Recognition of a Plant Autophagy-Related Protein by a Minibinder

The site on this autophagy-related protein, from a flowering plant (Mesangiospermae), posed a mixed chemical problem. Apolar side chains and an exposed β-strand lay among lysines, arginines and a few acids, so a partner had to reconcile oily surfaces, backbone hydrogen bonds and charge within a small area.

The target sequence: MAKSSFKLEHPLERRQAEAARIREKYPDRIPVIVEKAERSDIPDIDKKKYLVPADLTVGQFVYVVRKRIKLSAEKAIFIFVKNTLPSTAAMMSAIYEESKDEDGFLYMTYSGENTFGSM

The starting binder, of 93 residues: SLAEKLLEKAIEVKDELEEQGYSDNSPEMRKVRLILDIIKEIFYGEDADDYPMVISRSDKKLVYEFAKENGIDPGSNSFEEFEAFVDKVREQQ

Modelled complex:
């Protein structure tokens, strides 16, 4: 299933209003929705919604996600944006501007395999 | 505790700005509210509006400099020591 569960649970207008609200309150932060890839057996994340500083790299955010799902150090994690694996050196602010959803959130999907979509 | 001193000071600064007529959307009010939310996330594990706030190195430096600017001893001889202390606090949450 390629569709976000957050998008399935909330209509576009509600998602747009929430993203606008949180961006107004925290203008220097990126609102990110983090979800597990449907077929991955990697552990679930405890929270979906994150406020991410604009000066964080993708690699630093991957580390945060590892810690939240309590993934053991020997196991791989891959985090995708629009079915593409972004560079770990990329700035989250750049990813947001390039790939934010029409609702104003940045959607990221994590998996234990580097095979999401057409990877 | 350092956490209590920082929290109390951030609230005090916010109240002073309000008394001076700063609006909720002024840069000064946004900055102090951000500092307050960073302190809450670091030391109390409190989410901002049901969003975990990811804390960067610059966020830690913002709190460190806030402490120094307001006469609060951060209990550290350098930012690097303060950062290590913050990282230990966060591991316990």
């Amino acid at each position: 299933m390629a569709k976000s569960s957050f998008k399935l649970e909330h209509p576009l207008e509600r998602r747009q209003a929430e993203a606008a609200r949180i961006r107004e309150k925290y203008p220097d932060r990126i609102p990110v929705i983090v979800e597990k890839a449907e077929r991955s057996d990697i552990p679930d994340i405890d929270k979906k919604k994150y406020l991410v500083p604009a000066d964080l790299t993708v690699g630093q955010f991957v580390y945060v996600v590892r810690k939240r799902i309590k993934l053991s150090a020997e196991k791989a994690i891959f985090i995708f944006v629009k079915n593409t694996l972004p560079s770990t050196a990329a700035m989250m602010s750049a990813i947001y501007e390039e790939s934010k959803d029409e609702d104003g959130f940045l959607y990221m999907t994590y998996s234990g395999e580097n095979t999401f979509g057409s990877m | 505790s350092l956490a209590e001193k920082l929290l109390e000071k951030a609230i005090e600064v916010k109240d002073e700005l309000e008394e001076q007529g700063y609006s909720d959307n002024s840069p000064e009010m946004r900055k102090v509210r951000l500092i307050l939310d960073i302190i809450k996330e670091i030391f109390y594990g409190e989410d901002a509006d049901d969003y975990p706030m990811v804390i960067s190195r610059s966020d830690k430096k913002l709190v460190y400099e806030f402490a120094k600017e307001n006469g609060i001893d951060p209990g550290s001889n350098s930012f690097e020591e303060f950062e290590a202390f913050v990282d230990k606090v966060r591991e316990q949450q």

All structures and binding changes described here were computed, and none was measured in the laboratory. The starting binder laid a loop along the target's strand, with helices contributing on either side. Each trial made replacements in the parent sequence, meaning the best binder up to that point.

Trial 1. The replacement D59E lengthened binder Asp59, a helix residue that formed a salt bridge with target Arg29. With D59E, the binder was predicted to bind less tightly. Glu59 kept the bridge, but binder Asp37 and Met53 lost interactions with target Tyr26, while new contacts formed elsewhere. The extra methylene may have shifted the fit despite preserving the charge.

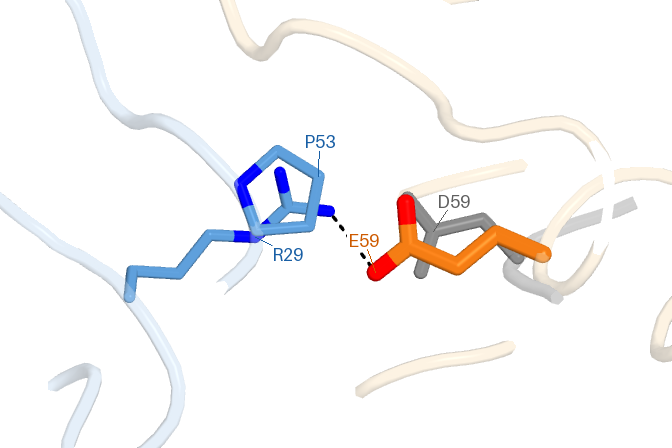
D59E near target Arg29 and Pro53, with the old side chain gray, the new one orange and target residues blue. Throughout, dashed lines are the polar contacts of just the one model drawn; the discussion ignores those that don't recur across predictions.

Trial 2. D47W and A48L enlarged neighboring residues of the binder loop: Asp47, paired with target Lys47, and Ala48, resting against target Tyr26. With both in place, the modelled target was engaged less well than by the parent sequence. Trp47 lay against Lys47 without a salt bridge, and Leu48 touched target Tyr26 and Leu51. Binder Asp37 lost its hydrogen bond to Tyr26. Added apolar bulk apparently did not repay the lost polar interactions, though neither replacement was isolated.

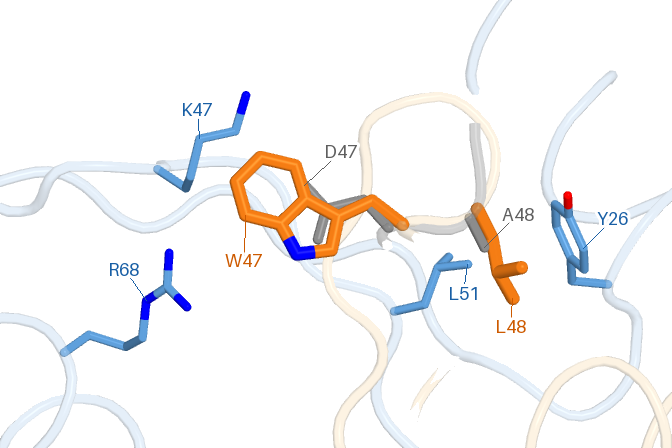
D47W and A48L beside target Tyr26, Lys47, Leu51 and Arg68.

Trial 3. Y51R replaced the binder loop's Tyr51, which hydrogen-bonded to target Glu18 and nestled among target Ile22, Lys49, Tyr50, Leu51 and Phe105. Following Y51R, predicted binding was far weaker. Arg51 formed a salt bridge with Glu18, but lost Tyr50 and Phe105 and brought its charge close to target Arg21 and Lys49. Poorer filling of the pocket and repulsion at its rim probably outweighed the new ion pair.

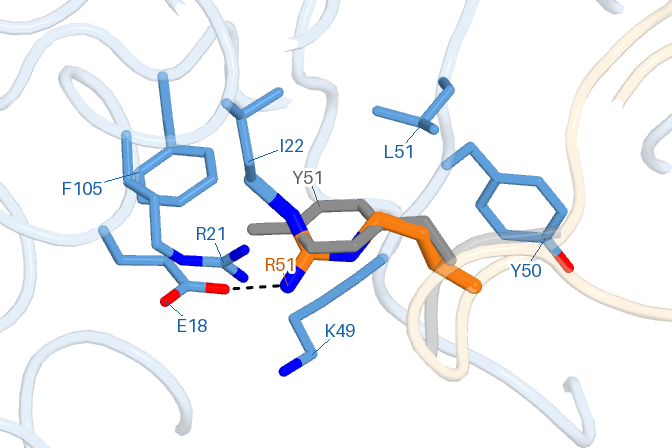
Y51R among target Glu18, Arg21, Ile22, Lys49 and Phe105.

Trial 4. Y51H put a smaller ring in place of the same tyrosine, and V54T added polarity at binder Val54. This loop valine contacted target Val52, Pro53, Leu56, Phe61 and Val64, while its backbone hydrogen-bonded to target Arg29 and Leu51. The pair seemed, in the prediction, to hurt binding severely. The binder could not be placed reliably, so no new contacts could be read. Both largely apolar sites may have been poorly served at once.

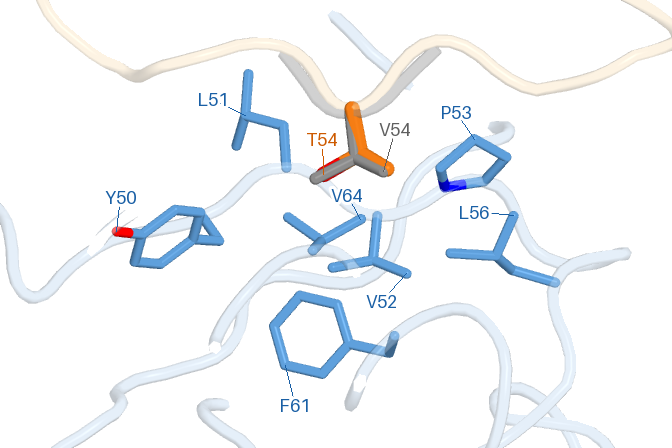
V54T with target Val52, Pro53, Leu56, Phe61 and Val64.

Trial 5. Y51W enlarged the ring in the binder's Tyr51 position, and M53D put an acid in place of binder Met53, which lay against target Tyr26 and Arg29. With these replacements, the binder was expected to bind far less tightly. Its position on the target was again uncertain. The indole may have fitted badly, or the carboxylate may have been costly to shield from water; the trial could not distinguish the two.

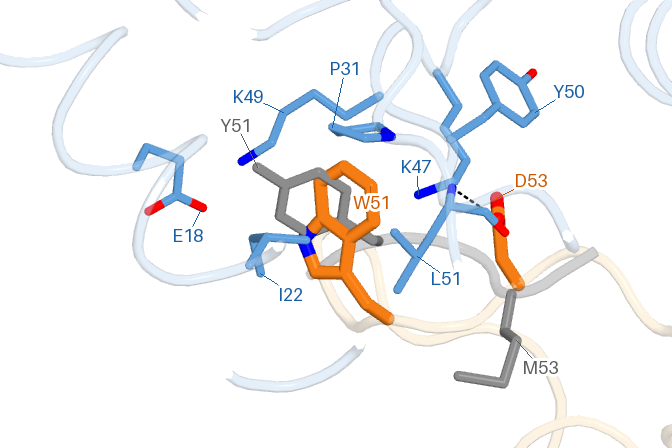
Y51W and M53D with target Glu18, Ile22, Lys49, Tyr50 and Leu51.

Trial 6. Y51F removed the hydroxyl that linked binder Tyr51 to target Glu18, and V54E introduced a charge where binder Val54 met apolar side chains. With both in place, computed engagement of the target was much poorer than with the parent sequence. No dependable arrangement of the complex emerged. Burying a glutamate was a plausible cause, so the result did not establish that the hydroxyl was needed.

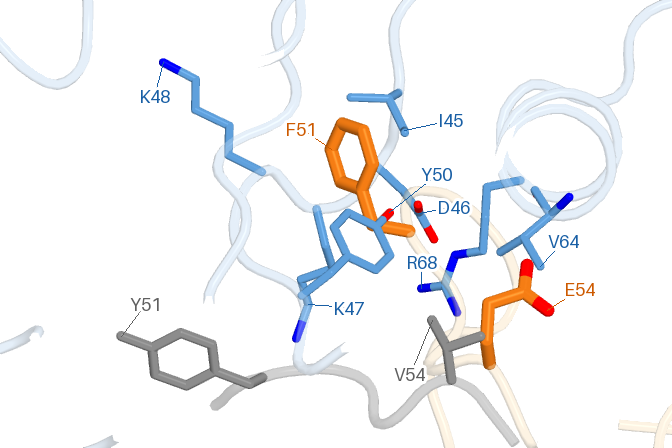
Y51F and V54E, with the variant laid onto the earlier design's pose, shown with target Lys47, Tyr50, Val64 and Arg68.

Trial 7. Y51Q exchanged the pocket-filling ring of binder Tyr51 for a neutral amide. Following this replacement, the binder was predicted to bind more weakly. Gln51 touched only target Lys49 and Leu51, and the salt bridges from binder Asp47 to target Lys47 and from binder Asp50 to target Lys49 disappeared. The ring probably both filled the pocket and steadied the surrounding loop. The penalty was milder than with arginine, consistent with the absence of charge repulsion.

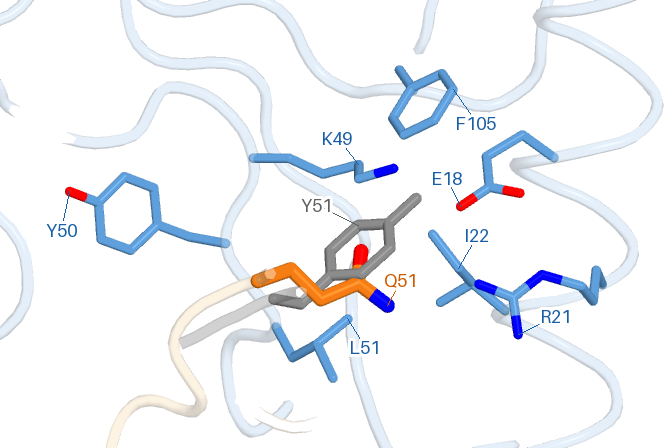
Y51Q among target Glu18, Ile22, Lys49, Leu51 and Phe105.

Trial 8. L34V shortened binder Leu34, a helix residue that grazed target Arg29, and V54L lengthened binder Val54 in its apolar patch. Together they seemed to hurt predicted binding. Val34 only brushed target Tyr26. Leu54 kept the backbone hydrogen bonds and reached target Tyr50, but lost target Val52 and Leu56. Leucine's shape may have suited the patch less well, although L34V could also have contributed.

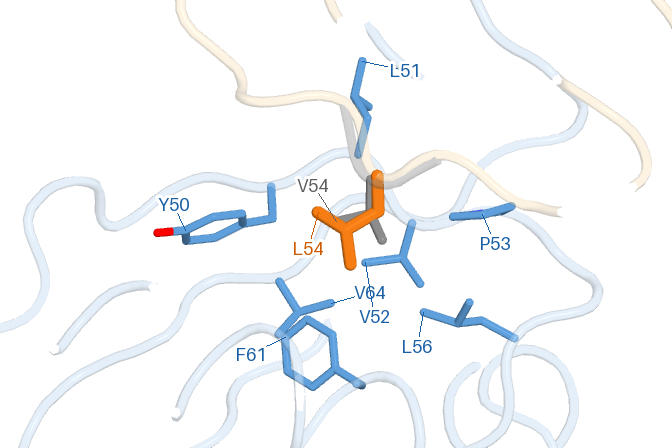
V54L among target Tyr50, Val52, Leu56, Phe61 and Val64.

Trial 9. M53L replaced the binder loop's methionine beside target Tyr26 and Arg29. With M53L, the modelled binder appeared to bind about as tightly as before. Leu53 retained Arg29 and exchanged Tyr26 for target Leu51, suggesting that apolar side chains of similar size could serve equally here. The parent sequence kept methionine.

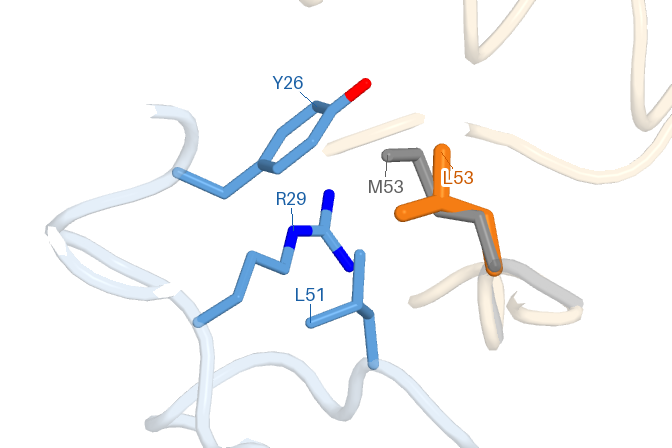
M53L beside target Tyr26, Arg29 and Leu51.

Trial 10. S56G removed the side chain of binder Ser56, which rested on target Pro53 near the end of the loop. With S56G in place, the target was predicted to be engaged better than by the parent sequence. Gly56 only skimmed target Pro53, Asp55 and Leu56, but binder Val54 gained contact with target Tyr50, and binder Glu91 paired with target Lys67. Glycine's small size and backbone freedom may have let the loop settle. S56G was carried forward.

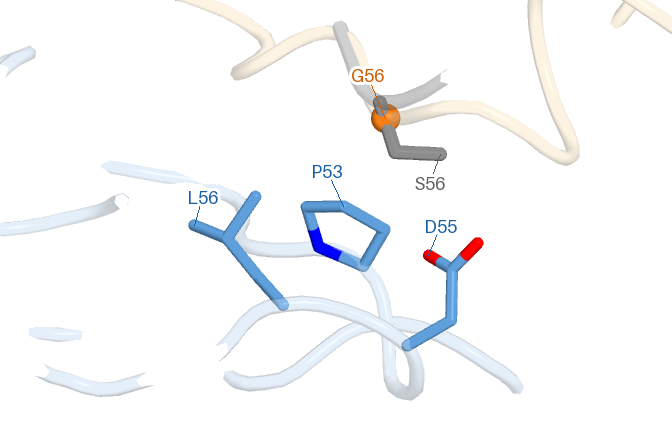
S56G near target Pro53, Asp55 and Leu56.

Trial 11. R30L and F85Y altered separate binder helices. Arg30 by then made only glancing contact with target Glu24, and Phe85 had no persistent contact with the target. Following the pair, computed binding was stronger. Leu30 lay against target Pro27, binder Asn25 gained a hydrogen bond to Glu24, and Tyr85 stayed out of the interface. Leucine plausibly suited the apolar proline ring, but an indirect effect of F85Y could not be excluded. Both entered the parent sequence.

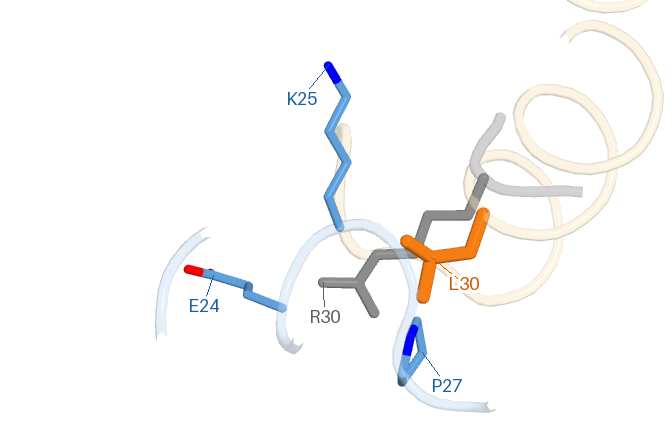
R30L beside target Glu24, Lys25 and Pro27.

Trial 12. D47E lengthened the binder acid paired with target Lys47, and V54L again enlarged binder Val54, whose apolar neighbors now included target Tyr50 and Leu51. In the model, the combination seemed to hurt binding. Glu47 kept the salt bridge. Leu54 kept its backbone hydrogen bonds but lost close packing with target Leu51, Pro53 and Leu56. The echo of trial 8 pointed toward a preference for valine, although leucine was never tested alone.

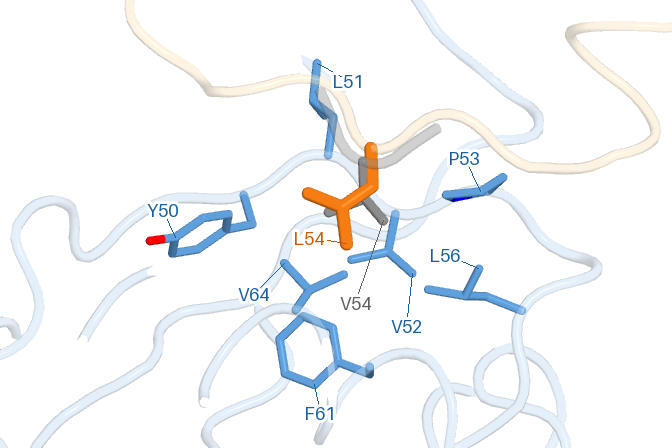
V54L with target Tyr50, Leu51, Pro53, Leu56 and Val64.

Trial 13. D50P and D59N each removed a binder acid: Asp50 formed salt bridges with target Lys47 and Lys49, and Asp59 with target Arg29. With these replacements, the binder was expected to bind far less tightly. Pro50 made no lasting contact, Asn59 only grazed target Arg29 and Pro53, and binder Asp49 lost its bridge to target Arg21. Proline's rigid backbone may have distorted the loop, or the lost pairing with Arg29 may have been costly.

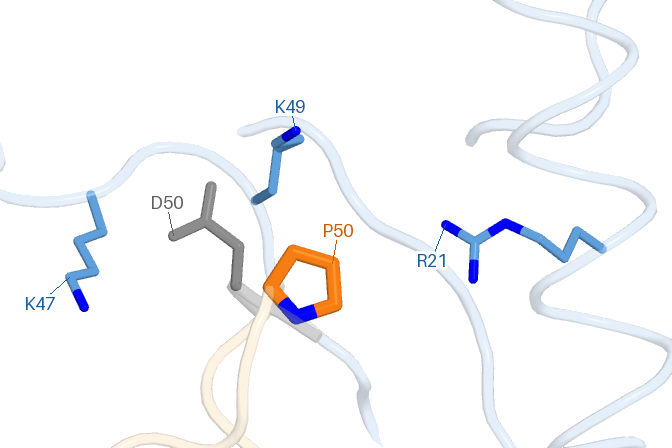
D50P near target Arg21, Lys47 and Lys49.

Trial 14. D50G removed the same lysine-binding side chain of binder Asp50, and P52V replaced binder Pro52, which contacted target Lys47, Tyr50 and Arg68 and shared a backbone hydrogen bond with target Leu51. With both in place, predicted engagement of the target was better than with the parent sequence. Gly50 scarcely met target Lys49, but Val52 kept proline's contacts and added a backbone hydrogen bond to that lysine. Valine has the amide hydrogen that proline lacks, so it probably extended the strand pairing, perhaps helped by glycine's flexibility. The replacements were not separated, and both were kept.

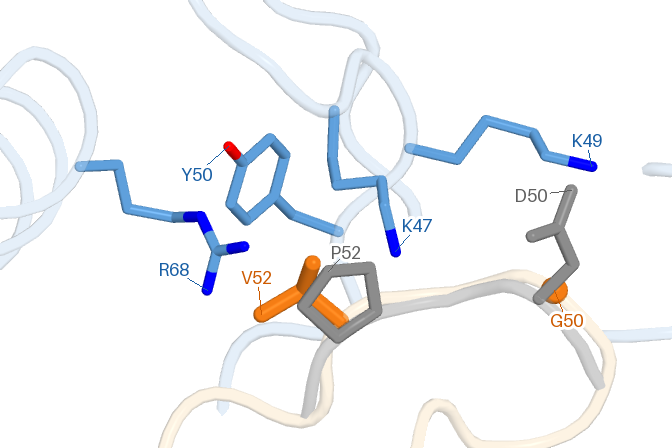
D50G and P52V beside target Lys47, Lys49, Tyr50 and Arg68.

Trial 15. N25K placed a positive charge at binder Asn25, a loop residue hydrogen-bonded to target Glu24, while F79L changed binder Phe79, a helix residue outside the interface. Following both, modelled binding was about as strong as before. Lys25 formed a salt bridge with Glu24, and Leu79 made no regular contact. Either both mattered little or their effects cancelled. Neither was retained.

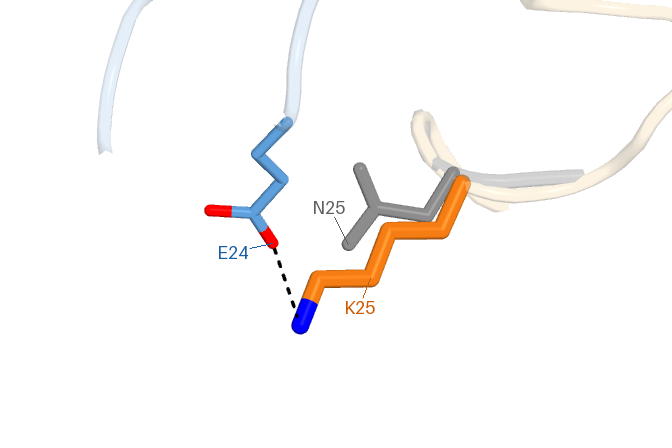
N25K beside target Glu24, in the variant that also carried F79L.

Trial 16. N25K alone replaced the binder asparagine that hydrogen-bonded to target Glu24. It seemed not to matter for predicted binding. Lys25 again formed the salt bridge, which, probably being exposed to water, was worth little more than the hydrogen bond it replaced. The parent sequence stood.

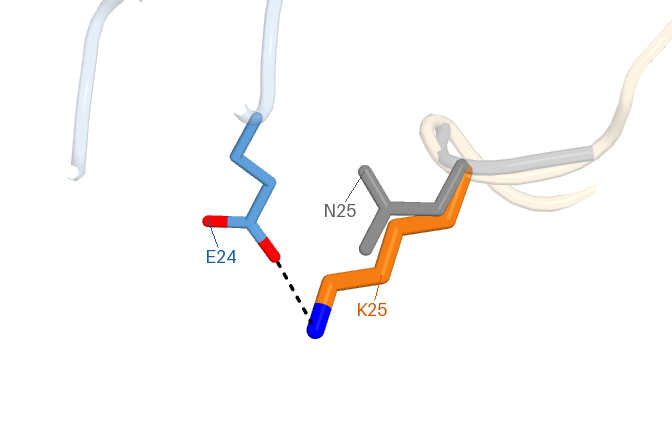
N25K as a single replacement, beside target Glu24.

The best design was that of trial 14, carrying R30L, D50G, P52V, S56G and F85Y. It was predicted to bind far better than the starting binder, with a confidently modelled interface.

Its sequence: SLAEKLLEKAIEVKDELEEQGYSDNSPEMLKVRLILDIIKEIFYGEDADGYVMVIGRSDKKLVYEFAKENGIDPGSNSFEEFEAYVDKVREQQ

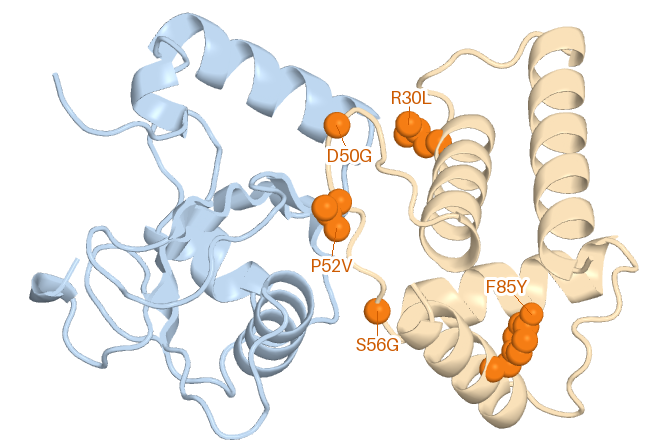
The final complex, with the target pale blue, the binder pale orange and side chains that differ from the start as orange spheres.

The predictions favored a binder loop that paired with the target's strand at Lys49 and Leu51 and anchored a side chain at either end. At binder position 51 they favored tyrosine, filling the pocket by target Ile22 and Phe105 while reaching Glu18. At position 54 they favored valine, against target Val52, Pro53 and Val64, although its alternatives were tried only in pairs. Between these, the best design had valine at 52, offering a backbone amide, and either methionine or leucine appeared adequate at 53. Glycine was favored at 56 and, together with Val52, at 50.

Around this core, the best design set Leu30 against target Pro27, Asp37 against target Tyr26, and Asp47, Asp49 and Asp59 against the target's basic rim. The predictions argued against arginine or glutamine at binder position 51 and a longer acid at 59. Less certainly, they disfavored polar or larger residues at 54, an acid at 53, bulk at 47 and 48, and proline at 50 combined with a neutral residue at 59. Salt bridges alone were a poor guide: those of binder Asp50 could be given up, and a new one to target Glu24 brought no predicted gain.